Fitting a nanobody to an EthD domain

How can a binder cover oily side chains without stranding the charged and polar groups beside them? That is the problem at this largely helical site on an EthD domain-containing protein from Agaricomycetes. Every structure and binding effect described here is computed, not measured.

Target: MTIRLLCFIKRLPGVSFEDFDHHWKNTHGRLVMTLSPIVEGRIKYIQLHCNAQSNALLQSATLPVMAYDGIAEFHAETVEEVLEMFGSKEYQEKVAFDEAALGFDRMAVQVMVGESHIPEPATK

Starting nanobody: EVQLVESGGGLVQAGGSLRLFCAASGFTFSNYAMAWLRQAPGKRREWVALIYSDGRTEYADSVKDRFTISRDNAKNTVSLQMNSLKPEDTAIYFCARLLGPAVDLWGQGTQVTVSS

The two are predicted to dock like this:
């Protein structure tokens, strides 16, 4: 059964969403994709990028929109696999250096783990 | 047991120097980026300095050129050399370990007080 570990991220004050979004997509994310567990298919990495126009629509409908700029998702067989990747020398050498250039607020990061379930329709 | 223990805090006069130490145990220290943060009374916790596993460093603008972070992977220690101290540097200083994008382990903190 596959778990999903979600890292909710927020940019530092003074970092434009455009600069953050561009760097995350085109530089930081590509570095993450070079990590051995991801290249080998043991961990799947997905980025969910905030859509400002759609969030504004939700706010006009008075829904409580979260104040995060995106979610980094890691899908794996176990949480321990993701934690091992995070604590690896490879992560430090390939990814951690770029975190300063990305400009996210490390103090604002929130983490959650879950499993996907697709319910069947109710029967009569 | 995984832990971080800070030491070296104290009272020092403005313009003086102080060196903080952080002892790490229970994990493969050389694999982790480590940091010093601080919290002054009534203020939010802020980054002071960061050292990556390969020795590269980053500093907050407010301490750049005055503070030096270093690590000794053989001794599992992180140090913060603080020179030209100002009253504004008064805070509790915390050693921290980063796991991926987040801080996952904190020390108890050590008080630094800079008198004018």
């Amino acid at each position: 059964m596959t778990i999903r570990l979600l890292c909710f991220i927020k940019r530092l004050p003074g970092v434009s969403f455009e600069d953050f979004d561009h760097h995350w997509k085109n530089t930081h994310g590509r570095l993450v994709m070079t990590l051995s567990p991801i290249v080998e298919g043991r961990i799947k990495y997905i980025q969910l990028h905030c859509n400002a126009q759609s969030n504004a629509l939700l706010q006009s409908a008075t829904l409580p929109v979260m104040a995060y700029d995106g979610i980094a998702e890691f899908h794996a067989e176990t949480v321990e696999e993701v934690l091992e990747m995070f604590g690896s020398k490879e992560y430090q050498e390939k990814v951690a250096f770029d975190e300063a250039a990305l400009g996210f607020d490390r103090m604002a990061v929130q983490v959650m783990v879950g499993e996907s379930h697709i319910p069947e329709p109710a029967t009569k | 047991e995984v832990q971080l223990v800070e030491s070296g805090g104290g009272l020092v006069q403005a313009g003086g120097s102080l060196r903080l130490f952080c002892a790490a145990s229970g994990f493969t220290f050389s694999n982790y980026a480590m940091a010093w943060l601080r919290q002054a009374p009534g203020k939010r916790r802020e980054w002071v300095a960061l050292i990556y596993s390969d020795g590269r460093t980053e500093y907050a603008d407010s301490v750049k050129d005055r503070f030096t972070i270093s690590r000794d992977n053989a001794k599992n220690t992180v140090s913060l050399q603080m020179n030209s101290l100002k009253p504004e540097d008064t805070a509790i200083y915390f050693c921290a370990r980063l796991l991926g994008p987040a801080v996952d382990l904190w020390g108890q903190g050590t008080q630094v007080t800079v008198s004018s």

Numbering is sequential along each chain. Each candidate is made from the incumbent, the best design so far, and compared with it. Swapped residues are always the binder's, and the partners they touch are the target's.

1. Q: What does Y52R + L98G do? In CDR2, Tyr52 lies against target Ala96 and Phe97 and hydrogen-bonds to the Ala96 backbone; in CDR3, Leu98 meets Arg106. A: The candidate is a poorer predicted binder and cannot be placed reliably. Losing a ring and a leucine probably removes useful packing.

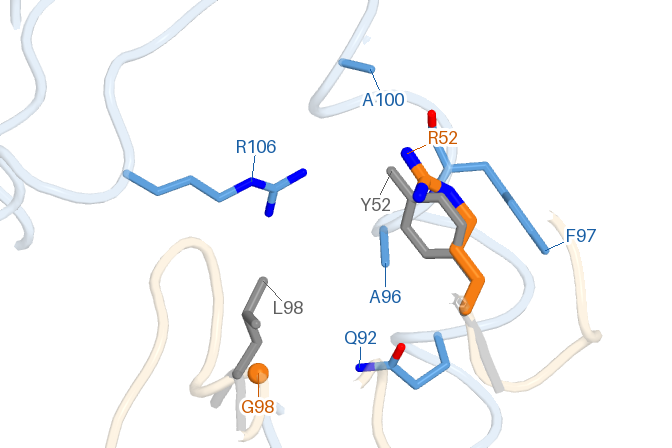
Y52R + L98G laid onto the incumbent's pose near Ala96, Phe97 and Arg106, with old side chains gray, new ones orange and target residues blue. Only one of the repeated predictions is pictured each time, with dashes for its possible hydrogen bonds; the text goes by what most predictions agree on, which may be fewer bonds.

2. Q: What about Y32T + Y52I + E58V + G100R? Tyr32 in CDR1 touches Gly87, Tyr52 covers Ala96 and Phe97, Glu58 meets Ala100, and Gly100 grazes Phe86, Tyr91 and Glu99. A: By the score it is far inferior, with no dependable placement. Arginine may not fit where glycine sat, though any of the swaps could contribute.

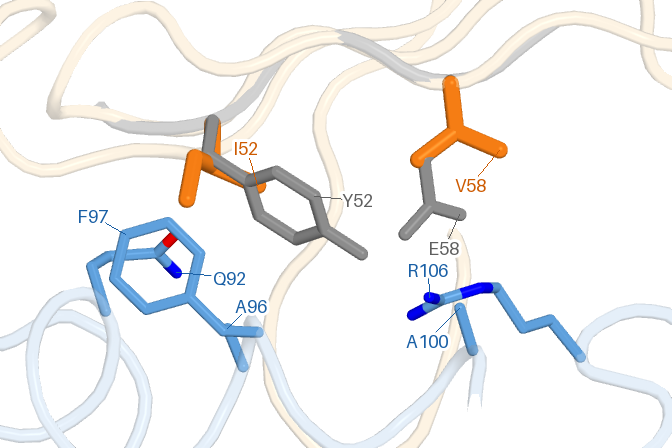
Y52I + E58V laid onto the incumbent's pose near Ala96, Phe97 and Ala100.

3. Q: How does S53R + P101I fare? Ser53 rests on Gln92, while Pro101 nestles among Cys7, Phe86 and Phe104. A: It is a much poorer predicted binder, its position uncertain. Isoleucine stays nonpolar but may not preserve the bend that proline gives CDR3.

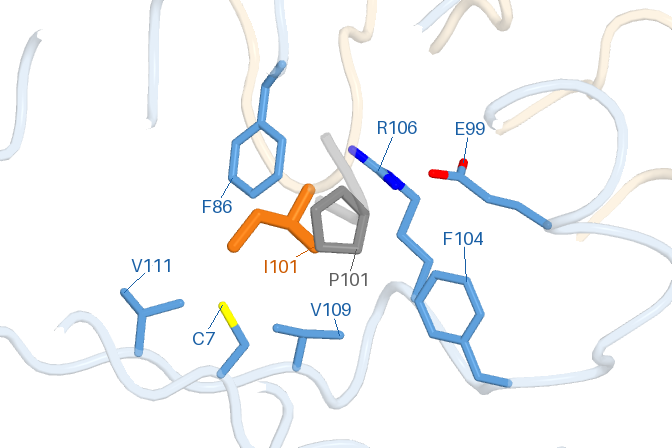
P101I beside target Cys7, Phe86 and Phe104.

4. Q: And L50P + E58R + L99I + P101T? Leu50 skims Arg106, Glu58 meets Ala100, Leu99 leans on Phe86, and Pro101 contacts Cys7, Phe86 and Phe104. A: This is far inferior by the score. No clear binding arrangement emerges; both adding and removing a proline could distort the loops.

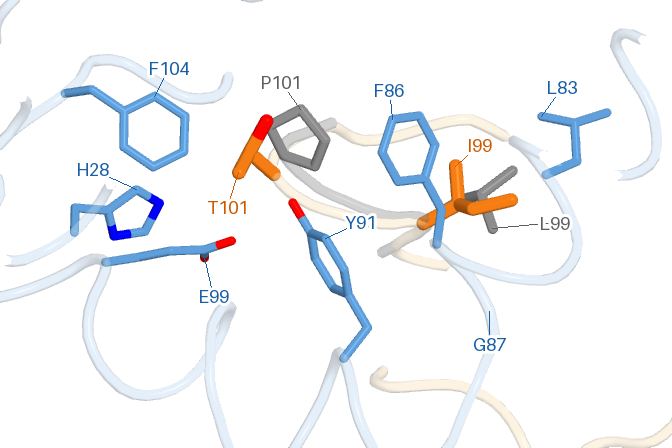
P101T + L99I near target Phe86, Tyr91 and Phe104.

5. Q: What comes of L98I + V103I? Leu98 lies against Arg106, and Val103 has no lasting partner. A: The result is a better predicted binder and becomes the incumbent. Ile98 keeps the Arg106 contact and Ile103 just reaches Met107. The contacts change little, so subtler packing or a steadier CDR3 may be responsible.

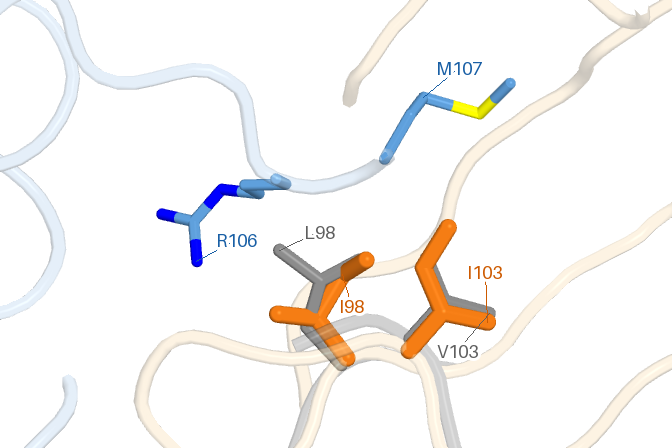
L98I + V103I beside target Arg106 and Met107.

6. Q: What follows from R56L + P101R? Arg56 rests on Phe97, and Pro101 sits by Phe86 and Phe104. A: The score rates it far inferior, and its placement is unresolved. Burying a charge among aromatic rings is plausibly costly, as is giving up arginine's contact with Phe97.

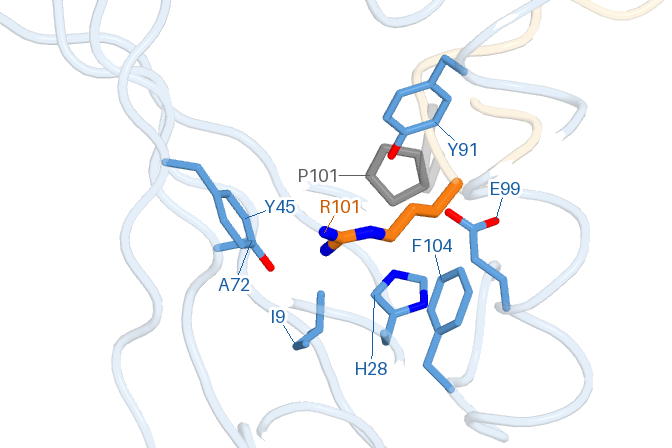
P101R near target Tyr91, Glu99 and Phe104.

7. Q: How does D54N + E58Q compare? Asp54 has no regular partner, and Glu58 only brushes Ala100. A: It is about level by the score, so the incumbent stays. Asn54 reaches Glu93 and Gln58 settles on Ala100, but these contacts apparently bring little net benefit.

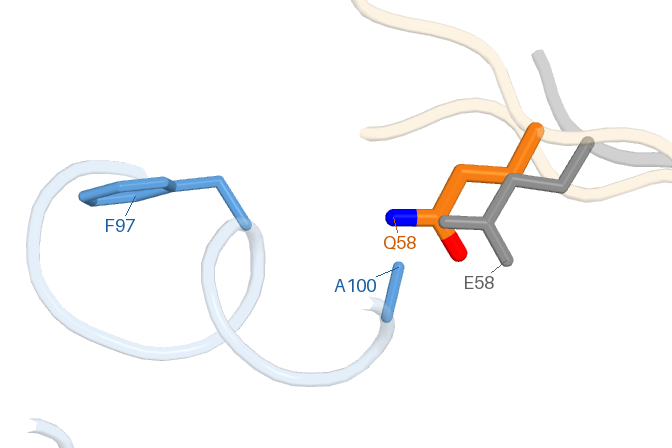
E58Q near target Phe97 and Ala100.

8. Q: What does F29V + Y32L + S53V + A102L do? Phe29 makes no steady contact, Tyr32 touches Gly87, Ser53 meets Gln92, and Ala102 lies on Val109. A: It is superior by the score, and all four swaps carry forward. Val29 stays off the target, Leu32 and Val53 keep their predecessors' partners, and Leu102 now meets Phe86 and Val111. Binder Leu99 gains Leu83, while binder Pro101 loses Cys7. Fuller nonpolar packing is a likely reason, though no swap is isolated.

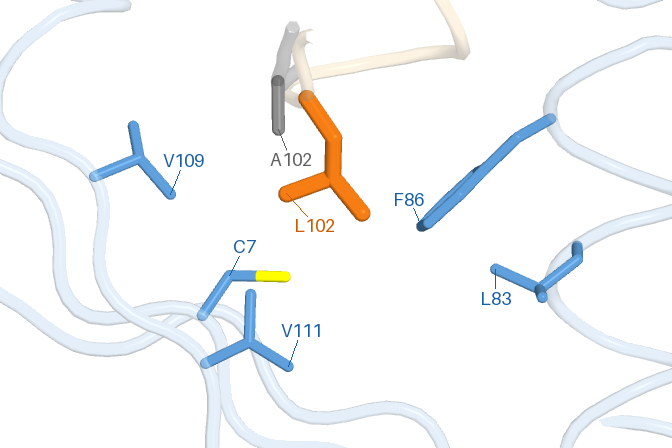
A102L among target Phe86, Val109 and Val111.

9. Q: What about Y52N + L99T + P101Y + I103G? Tyr52 covers Ala96 and Phe97, Leu99 touches Leu83 and Phe86, Pro101 meets Phe86 and Phe104, and Ile103 now rests on Arg106. A: This is a poorer predicted binder. Tyr101 adds Cys7, Ile9, Ala72 and Phe74; Asn52 hydrogen-bonds to Arg106, and Thr99 to the Phe86 backbone. But the nanobody shifts, Gly103 loses contact, and framework Leu37 and Arg45 leave target Met107. The new contacts seemingly fail to repay those lost.

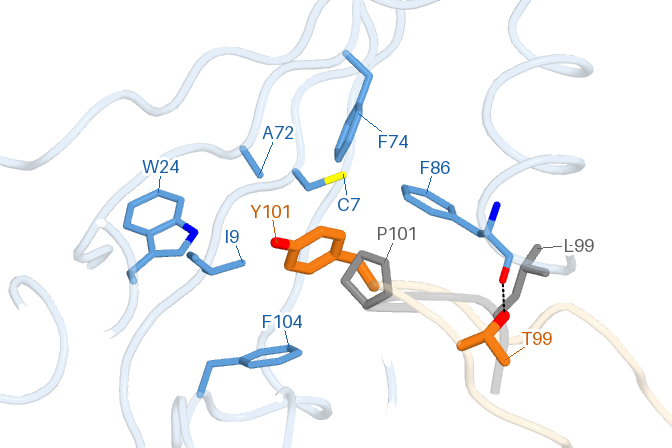
P101Y + L99T near target Cys7, Ile9, Phe74 and Phe86.

10. Q: How does P101N + L102N fare? Pro101 touches Phe86 and Phe104, and Leu102 touches Phe86 and Val111. A: A much poorer predicted binder results, with no trustworthy placement. These nonpolar partners probably leave the two amides short of hydrogen bonds.

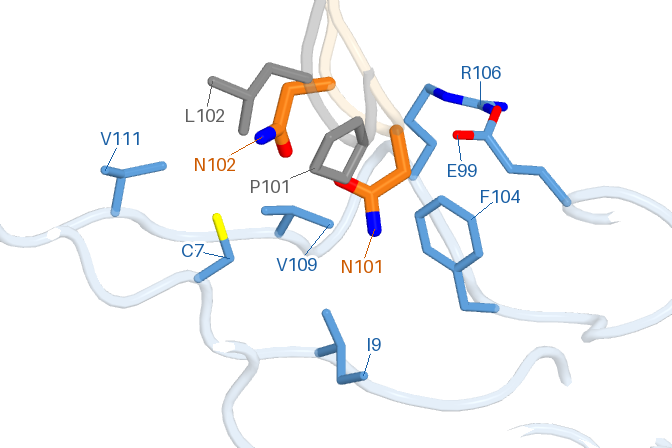
P101N + L102N laid onto the incumbent's pose near Phe104 and Val111.

11. Q: And R56P + P101L? Arg56 lies on Phe97 and hydrogen-bonds to its backbone; Pro101 meets Phe86 and Phe104. A: The candidate is inferior by the score. Pro56 loses the target, and Leu101 trades Phe86 for Cys7. Binder Tyr52 also lets go of Phe97, and binder Leu102 of Val111, suggesting that both loops sit less well.

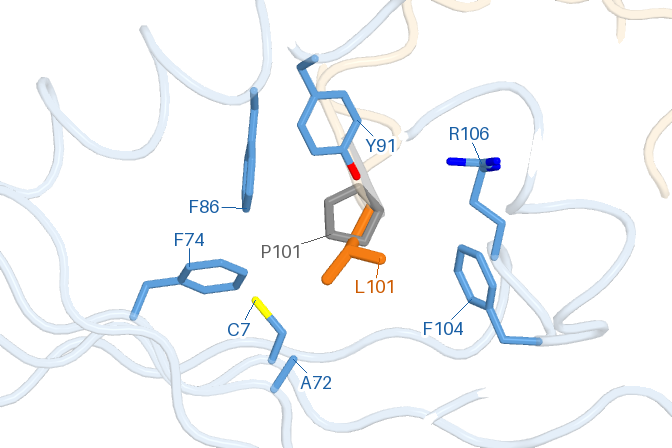
P101L among target Cys7, Phe86 and Phe104.

12. Q: What comes of A33P + E58Q? Ala33 grazes Gln92, and Glu58 grazes Ala100. A: It is a better predicted binder and takes over as incumbent. Both contacts remain faint and do not explain the gain. Proline may steady CDR1, since E58Q brought no net change in candidate 7, but neither swap is tested alone.

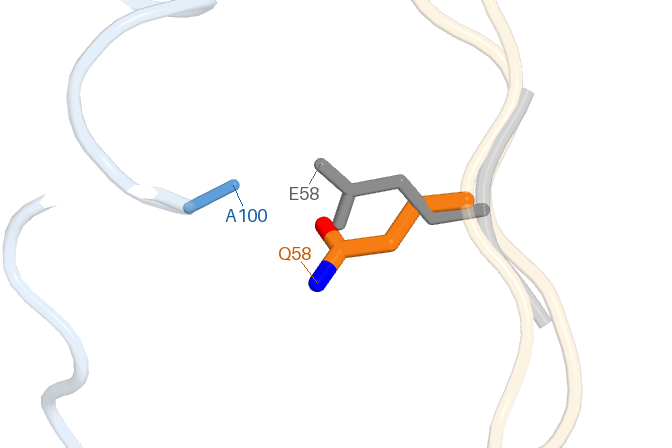
E58Q beside target Ala100.

13. Q: What follows from P33N + I98Y? Pro33 brushes Gln92, and Ile98 lies against Arg106. A: By the score, the candidate is far inferior. Asn33 hydrogen-bonds to Glu99, Tyr98 keeps Arg106, and binder Leu32 gains Gln92, so the contacts offer no explanation. Altered loop shape is one possibility.

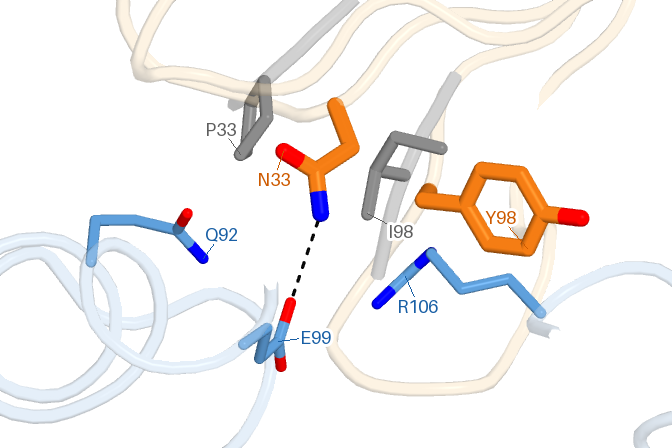
P33N + I98Y near target Gln92, Glu99 and Arg106.

14. Q: How does P33W + Y52H + Q58I + I103V compare? Pro33 skims Gln92, Tyr52 covers Ala96 and Phe97, Gln58 skims Ala100, and Ile103 meets Arg106. A: It is a much poorer predicted binder. Trp33 and His52 both hydrogen-bond to Gln92, Trp33 takes over Ala96, and His52 retains Phe97; Ile58 and Val103 keep the old partners. The new bonds may not compensate for replacing proline and tyrosine.

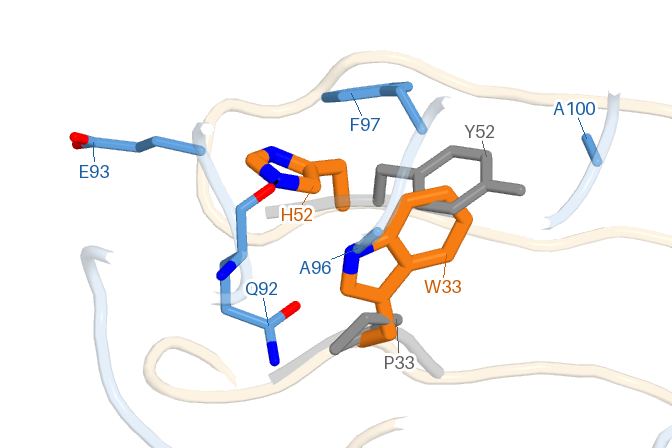
Y52H + P33W near target Gln92, Ala96 and Phe97.

15. Q: What does V53N + I103D do? Val53 rests on Gln92, and Ile103 on Arg106. A: The score puts it far below the incumbent, and the modelled position is unreliable. Aspartate could in principle pair with arginine, but nonpolar contact may matter more here.

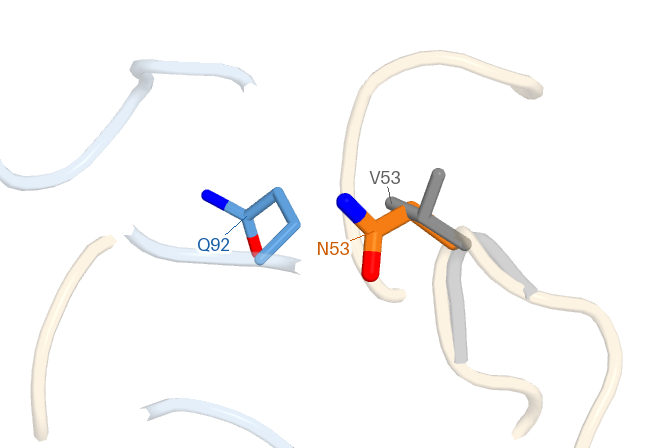
V53N laid onto the incumbent's pose beside Gln92.

16. Q: What about Y52N + R56A + I98S + G100T? Tyr52 covers Ala96 and Phe97, Arg56 touches Phe97, Ile98 meets Arg106, and the Gly100 backbone hydrogen-bonds to Arg106. A: This is a far poorer predicted binder, lacking a convincing placement. Three side chains shrink, probably sacrificing packing, while threonine may crowd the loop.

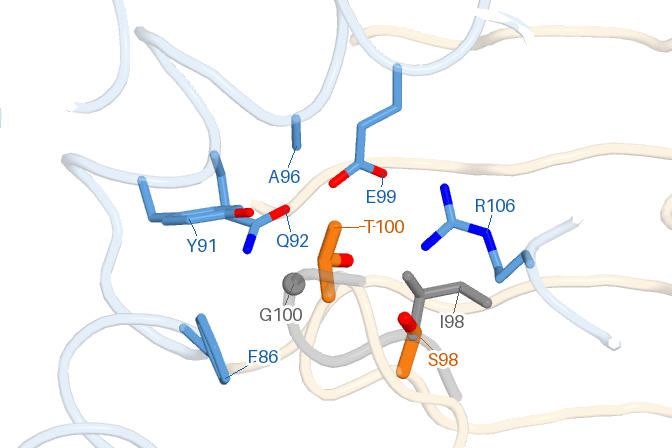
G100T + I98S near target Phe86, Glu99 and Arg106.

The best design is candidate 12, carrying F29V + Y32L + A33P + S53V + E58Q + L98I + A102L + V103I. It is far superior to the start by the score, although its interface is predicted with only moderate confidence.

Final nanobody: EVQLVESGGGLVQAGGSLRLFCAASGFTVSNLPMAWLRQAPGKRREWVALIYVDGRTQYADSVKDRFTISRDNAKNTVSLQMNSLKPEDTAIYFCARILGPLIDLWGQGTQVTVSS

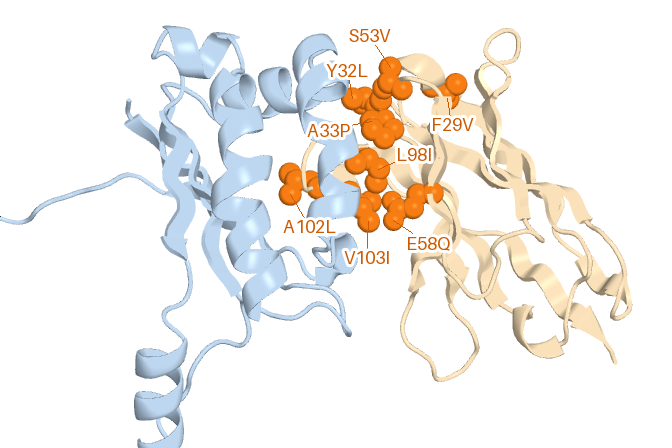
The whole final complex, with the target pale blue, the binder pale orange and side chains changed from the start as orange spheres.

What does this target want? The predictions favor a largely nonpolar CDR3: Leu99 on target Leu83 and Phe86, Pro101 on Phe86 and Phe104, and Leu102 on Val111. Target Arg106 takes aliphatic packing from Ile98 and Ile103 and a backbone hydrogen bond from Gly100. In CDR2, they favor the Tyr52 ring on target Ala96 and Phe97, the long Arg56 on Phe97, and a compact Val53 on Gln92. In CDR1, Leu32 covers target Gly87, with proline favored at binder position 33, while framework Leu37 and Arg45 hold target Met107.

The predictions argue against replacing binder Tyr52, Gly100 or Pro101, putting polar groups into the nonpolar part of CDR3, or trading packing for extra hydrogen bonds. Because swaps always come in groups, these preferences remain inferences.